# Designing a nanobody against a DUF3301 protein

A tryptophan sits on a beta strand amid charged and small side chains in our target, a DUF3301 domain-containing protein from Pseudomonadota. The binder is a 115-residue nanobody.

Target sequence: MNTTLFTLLLIGLVALYWQSSLRARERAVQACIRACQEYDVQFLDQSVQMARIRVARSSGGRLGFRRWYGFEFSSNGDDRRVGTVVMLGNRPESMHLDLPIAPTLELVQ

Starting nanobody: EVQLVESGGGLVQAGESLRLSCAASGSIDGVLDSGWYRQPPGKQREGVAAITFNDSTDYAESVKGRFAISKANAKNTVYLQMNSLRPEDTAVYYCKVFSVEGTYWGQGTQVTVSS

Predicted starting complex, target first:
Amino acid sequence: MNTTLFTLLLIGLVALYWQSSLRARERAVQACIRACQEYDVQFLDQSVQMARIRVARSSGGRLGFRRWYGFEFSSNGDDRRVGTVVMLGNRPESMHLDLPIAPTLELVQ
Amino acid sequence: EVQLVESGGGLVQAGESLRLSCAASGSIDGVLDSGWYRQPPGKQREGVAAITFNDSTDYAESVKGRFAISKANAKNTVYLQMNSLRPEDTAVYYCKVFSVEGTYWGQGTQVTVSS
């Protein structure tokens, strides 16, 4: 009896976590698409992978996850560059694209 | 305060090879992209080679077929094998690592190719 209830609870918790992870990835992909359109670069479909996950609190105090996703894009059609999107729960928190070589001269100062 | 340290630079004759290494002084979490940049004398810094977390590689047109980038994830080390070196490859070579924590640059290593 108690073992069956424990097993069902664990299955339920795993399913909820998996559902949350799928939703977060979907929204991260949409954020990547929008950002790549904004910067006029080509998003490389199917490249999104989670690089880091941490427990975090939202601005409303609710516990959730902060997830870092890596993605790939092309700035000229022949290259592969990377970016990161940080998701707090299901909302994009920040995004960074590693843009072409020319901007690196500004960082020297 | 992780620092990238380049090694393997030096003076060589045209047609010879060098292997550059870039090692982090500590652990870098969430590495997404690693690469090599160079600054020839009197010119702007330019990209040479990059390798992504999906093992995709990209090379500058001037070095395709001669240079090969690779990485050893267990050591947090990135390598650049430079074959068939030419005098125009003379530059200071910089290692760059892009991670979820930020962008890291090395101090640079001089590569000089004499004719």

Every structure and every effect on binding here comes from computation rather than experiment. Numbering runs sequentially along each chain, without an antibody scheme. Each step mutates the working design, meaning the best nanobody so far, which initially has no reliably predicted binding mode.

## Step 1: p.Phe53Gln and p.Val100Asn

Applied to the working design, p.Phe53Gln and p.Val100Asn are predicted to disfavor binding. They make hydrophobic positions in CDR2 and CDR3 polar, but neither version docks convincingly, so contacts cannot explain the drop. Both are discarded.

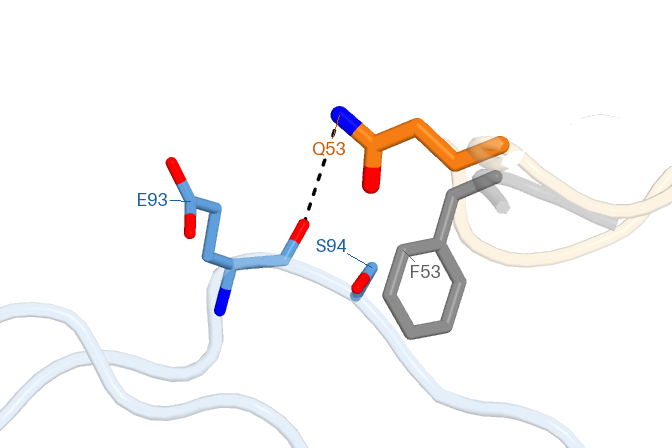
p.Phe53Gln near target Glu93 and Ser94, with the old binder overlaid on the new pose (old side chain gray, new orange, target blue). In every panel, a dashed line is a polar contact in that particular model; the discussion ignores those that don't recur across predictions.

## Step 2: p.Thr52Val

p.Thr52Val likely disfavors complex formation. Valine keeps threonine's branched shape but lacks its hydroxyl. That group may matter in CDR2, though the placement is too uncertain to tell. Threonine stays.

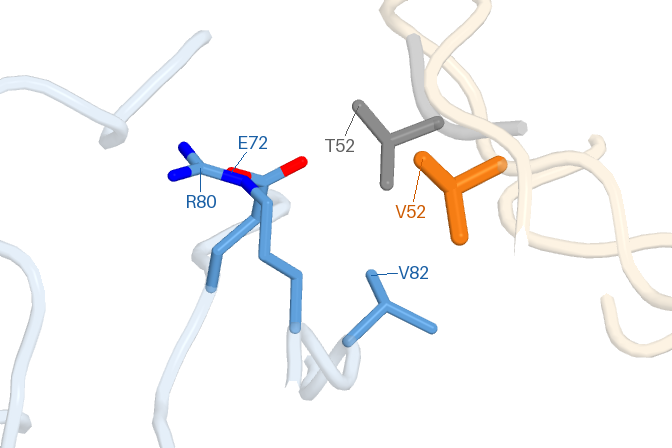
p.Thr52Val with target Glu72, Arg80 and Val82.

## Step 3: p.Asp29Asn and p.Val100Ile

When p.Asp29Asn and p.Val100Ile are introduced, predicted binding weakens. CDR1 loses a negative charge and CDR3 gains a little bulk, still without a dependable pose to interpret. Neither is kept.

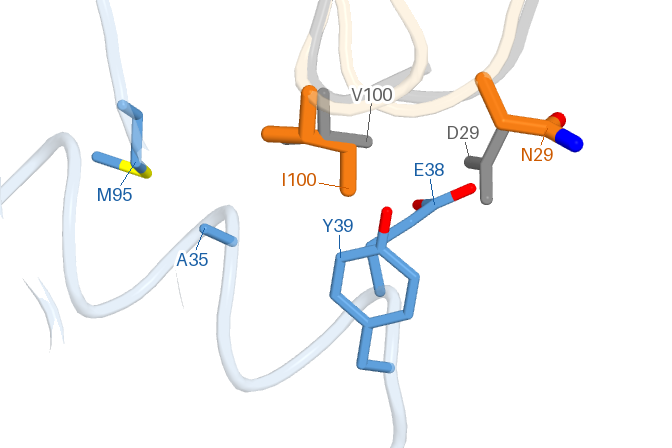
p.Val100Ile and p.Asp29Asn near target Glu38, Tyr39 and Met95, with the old binder overlaid on the new pose.

## Step 4: p.Asn54Leu and p.Lys96Glu

Our calculations predict that p.Asn54Leu with p.Lys96Glu weakens binding. One removes a CDR2 amide and the other reverses a CDR3 charge. The docking remains unresolved, and the pair is dropped.

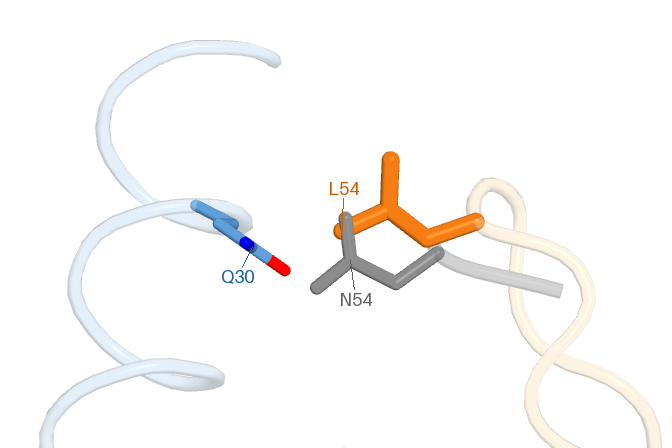
p.Asn54Leu near target Gln30, with the old binder overlaid on the new pose.

## Step 5: p.Leu32Ile and p.Asn54Asp

In the working design, p.Leu32Ile and p.Asn54Asp are expected to disfavor binding. Shifting a branch point in CDR1 and adding an acid to CDR2 yields no trustworthy contacts. The starting sequence stands.

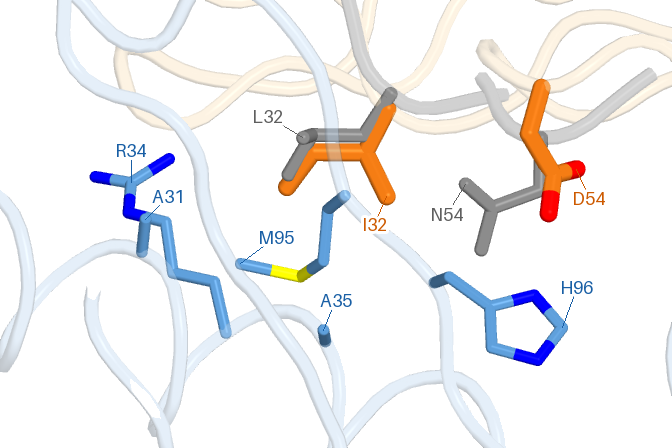
p.Leu32Ile and p.Asn54Asp near target Arg34, Met95 and His96, with the old binder overlaid on the new pose.

## Step 6: p.Lys96Arg

p.Lys96Arg likely favors complex formation, by a large margin. The nanobody now settles into a credible pose, with its CDR3 Arg96 forming a salt bridge to Asp98 in a target loop. Charge is unchanged, so the gain may come from arginine's reach and its flat guanidinium group, which pairs well with carboxylates. This becomes the working design.

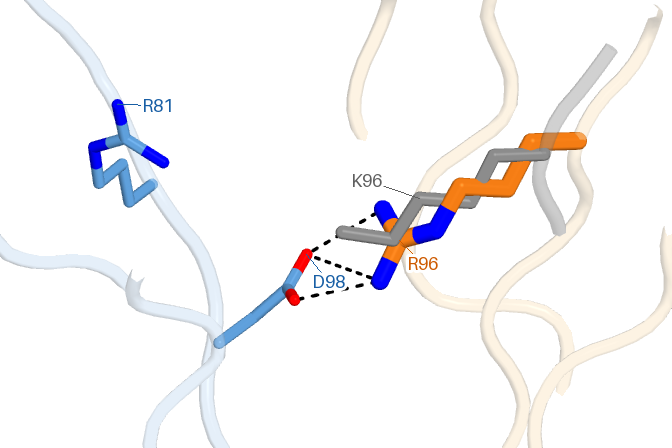
p.Lys96Arg with target Arg81 and Asp98.

## Step 7: p.Gly30Tyr

When p.Gly30Tyr is introduced, modelled binding weakens. The CDR1 glycine only grazes target Ala51, whereas tyrosine rests against it and hydrogen-bonds to target Gln49. However, binder Glu101 loses its packing against target Arg52. That loss, or reduced loop flexibility, may outweigh the new contacts. Glycine stays.

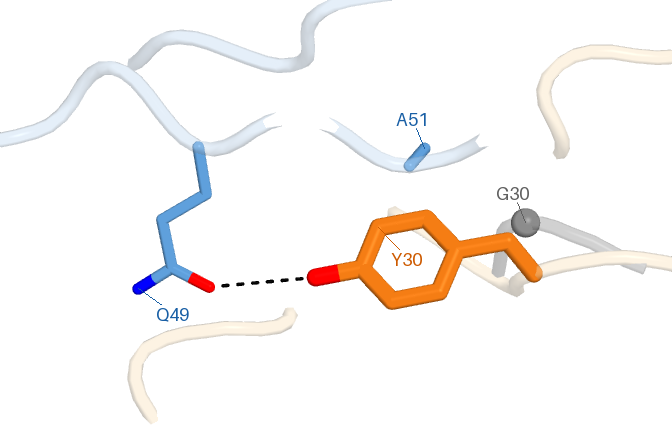
p.Gly30Tyr with target Gln49 and Ala51.

## Step 8: p.Asp29Glu and p.Ser56Asn

The pair p.Asp29Glu and p.Ser56Asn is predicted to strengthen binding. In CDR1, the longer Glu29 keeps aspartate's salt bridges to target Arg52 and Arg54 and adds packing against the former. In CDR2, Asn56 lies against target Arg80 as serine did, and adds a hydrogen bond to target Glu72.

Either could account for the gain, which comes even though binder Glu101 stops packing against target Arg52. Both are carried forward.

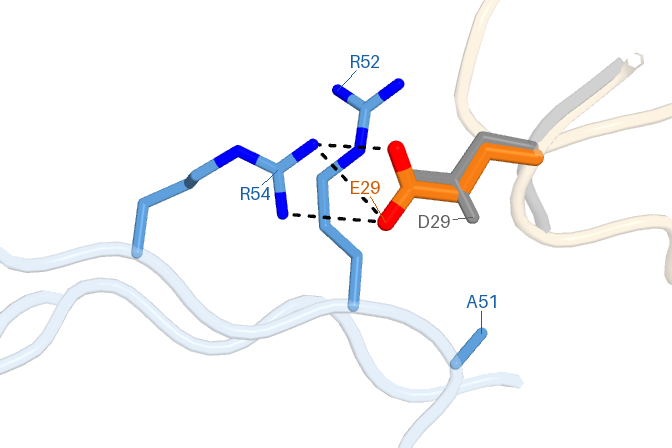
p.Asp29Glu with target Ala51, Arg52 and Arg54.

## Step 9: p.Glu29Gly and p.Val100Ile

Applied to the working design, p.Glu29Gly and p.Val100Ile strongly disfavor predicted binding. Glycine removes the acid facing the two target arginines, while isoleucine enlarges a valine nestled against target Arg52 and Trp68. The pose becomes unreliable. Losing the salt bridges is a plausible cause, but crowding could contribute. Both are rejected.

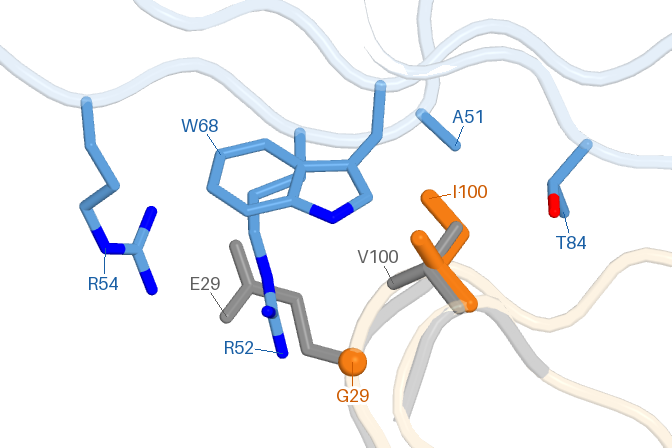
p.Val100Ile and p.Glu29Gly with target Arg52, Arg54 and Trp68, the variant overlaid on the earlier pose.

## Step 10: p.Glu29Tyr and p.Asn56Asp

Together, p.Glu29Tyr and p.Asn56Asp likely disfavor complex formation severely. No convincing pose survives. Tyrosine cannot replace glutamate's salt bridges, and aspartate would put a negative charge where Asn56 bonds to the acidic target Glu72. Either might be responsible, and neither is kept.

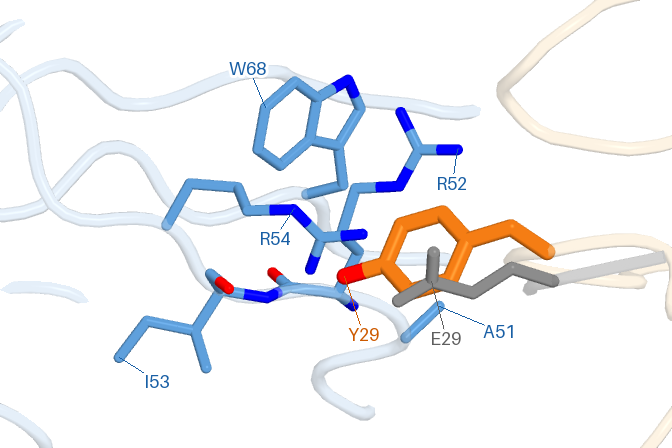
p.Glu29Tyr with target Arg52, Arg54 and Trp68, the variant overlaid on the earlier pose.

## Step 11: p.Val100Trp and p.Glu101Tyr

When p.Val100Trp and p.Glu101Tyr are introduced, predicted binding falls sharply. Previously, binder Val100 packed against target Arg52 and Trp68, and binder Glu101 formed a salt bridge with that arginine. With two large rings there, the docking is uncertain, perhaps through excess bulk, lost charge or both. The pair is dropped.

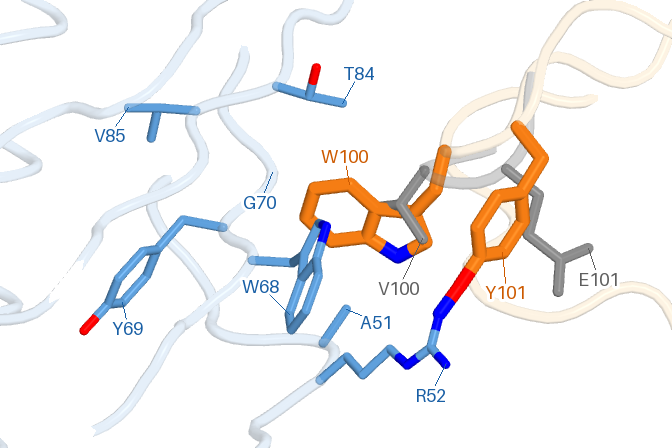
p.Val100Trp and p.Glu101Tyr with target Arg52, Trp68 and Thr84.

## Step 12: p.Glu29Asp and p.Arg96Lys

The reversions p.Glu29Asp and p.Arg96Lys are computed to weaken binding greatly. Both residues keep their salt bridges, and Asp29 still packs against target Arg52. Elsewhere, binder Phe53 loses its packing on target Glu72, while binder Asp58 gains a hydrogen bond to the backbone of target Arg80.

These shifts hardly explain so large a fall. Step 6 makes the loss of arginine a reasonable suspect, suggesting that a salt bridge alone is insufficient. The working design is unchanged.

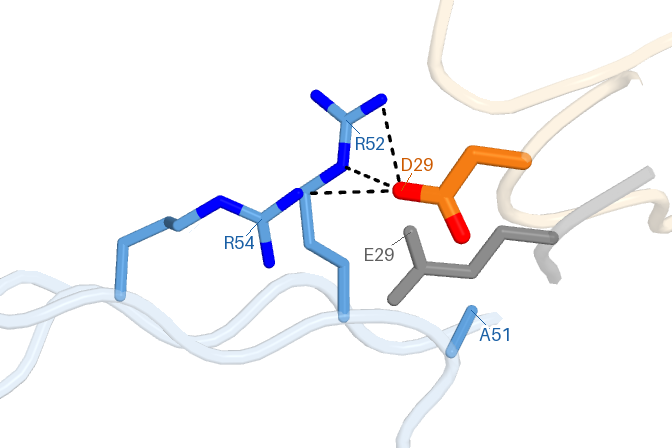
p.Glu29Asp with target Ala51, Arg52 and Arg54.

## Step 13: p.Asp33Ile and p.Asn56Leu

In the working design, p.Asp33Ile and p.Asn56Leu are expected to disfavor binding strongly. In CDR1, isoleucine keeps aspartate's contact with target Val82 and removes a negative charge near target Asp98. Leu56 still touches target Arg80 but cannot hydrogen-bond to target Glu72. The missing bond, or hydrophobic bulk among charged groups, may outweigh any relief from repulsion. Both are discarded.

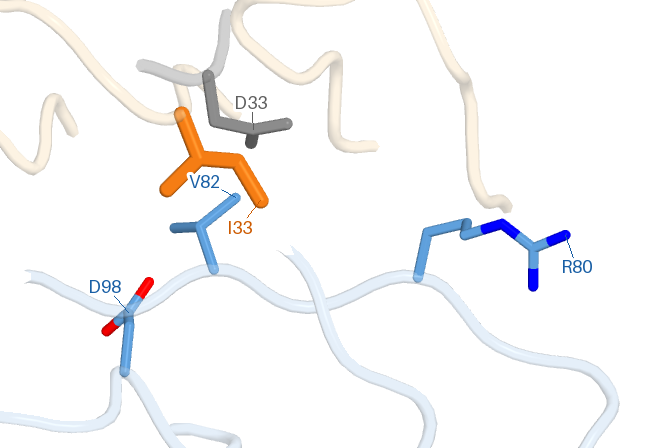
p.Asp33Ile with target Arg80, Val82 and Asp98.

## Step 14: p.Asp33Ser and p.Phe98Tyr

p.Asp33Ser with p.Phe98Tyr likely favors complex formation. Serine also keeps the target Val82 contact and removes the like-charge pairing, but is small and polar. In CDR3, tyrosine retains phenylalanine's packing on target Val82, His96 and Asp98, and adds hydrogen bonds to target Thr84 and His96. Both changes make chemical sense, though their shares cannot be separated. Both join the working design.

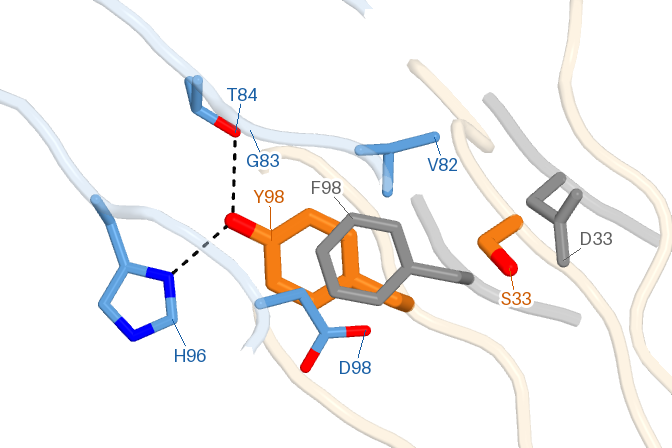
p.Phe98Tyr and p.Asp33Ser with target Val82, Thr84, His96 and Asp98.

## Step 15: p.Asn56Leu and p.Val100Trp

When p.Asn56Leu and p.Val100Trp are introduced, modelled binding is much weaker. Leucine removes the amide that bonds to target Glu72, tryptophan may overfill the space beside target Arg52 and Trp68, and the pose is no longer dependable. Each has appeared in another unfavorable pair, but never alone. Neither is kept.

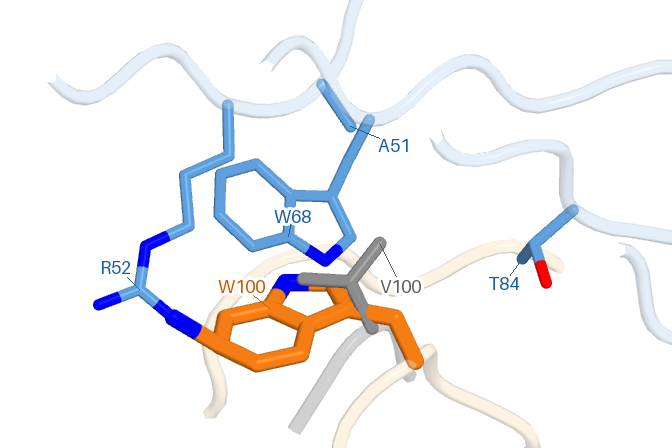
p.Val100Trp with target Arg52, Trp68 and Thr84.

## Step 16: p.Glu101Asp

Our calculations predict that p.Glu101Asp leaves binding essentially unchanged. The shorter acid keeps the salt bridge to target Arg52. Binder Val100 loses contact with that arginine, while it and binder Leu32 pick up target Thr84. Either acid length apparently serves, and glutamate stays.

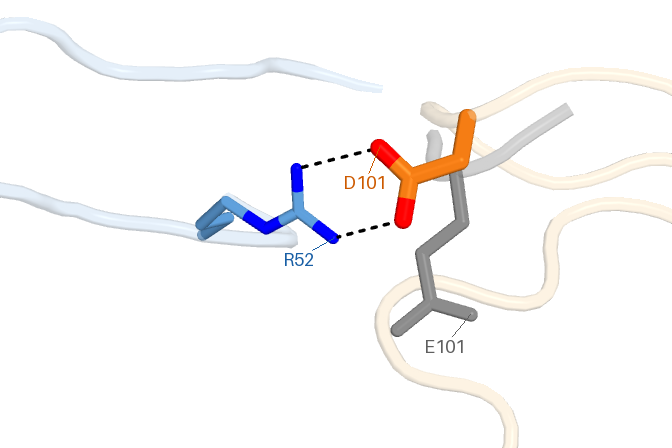
p.Glu101Asp with target Arg52.

## Step 17: p.Asn54Arg

Applied to the working design, p.Asn54Arg is predicted to be roughly binding-neutral. The CDR2 asparagine packs on target Glu72 and hydrogen-bonds to it, to target Gln49 and to the backbone of target Ser47. Arginine gives up these bonds and simply packs against Ser47 and Glu72. The bonds may be dispensable, or a positive charge near the glutamate may compensate. Asparagine stays.

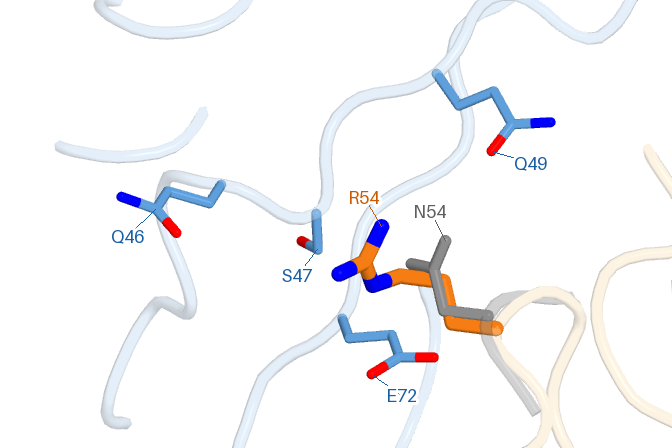
p.Asn54Arg with target Ser47, Gln49 and Glu72.

## What this target wants from a binder

The best design overall comes from step 14 and carries p.Asp29Glu, p.Asp33Ser, p.Ser56Asn, p.Lys96Arg and p.Phe98Tyr. Its modelled interface is confident, and its predicted binding far exceeds that of the start.

Final nanobody: EVQLVESGGGLVQAGESLRLSCAASGSIEGVLSSGWYRQPPGKQREGVAAITFNDNTDYAESVKGRFAISKANAKNTVYLQMNSLRPEDTAVYYCRVYSVEGTYWGQGTQVTVSS

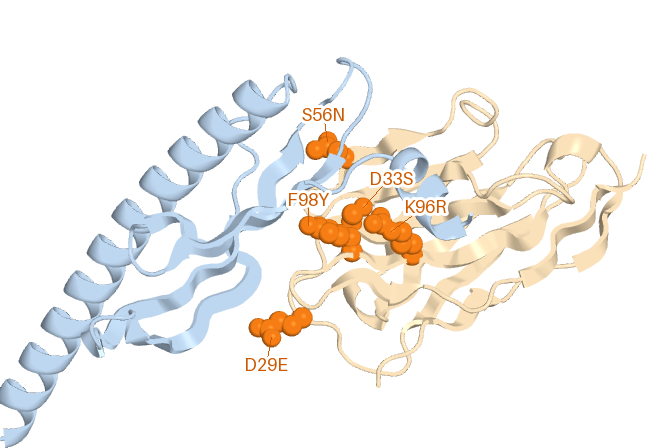
The final complex, with the target pale blue, the binder pale orange and side chains that differ from the start as orange spheres.

The predictions favor matching the charges around a largely beta-strand surface. Binder Arg96, opposite target Asp98, is the only gain traced to a single mutation. Target Arg52 and Arg54 appear to suit an acid at binder position 29, with glutamate in the best design. Another acid, of either length, meets target Arg52 from binder position 101.

In between, binder Leu32, Phe53 and Tyr98 cover target Val82, with the tyrosine also bonding to target Thr84 and His96. The favored design has a small polar residue at binder position 33 and a compact valine at 100, against target Trp68. Binder Thr52 and Asn56 hydrogen-bond to target Glu72, as does the more replaceable Asn54. Framework Tyr37 and Trp105 pack on target Ile101, though neither is varied here.

The predictions argue against lysine at binder position 96 and tyrosine at 30. With less certainty, since these changes come only in pairs, they also discourage removing the acid at 29, enlarging Val100, or putting leucine or aspartate at 56.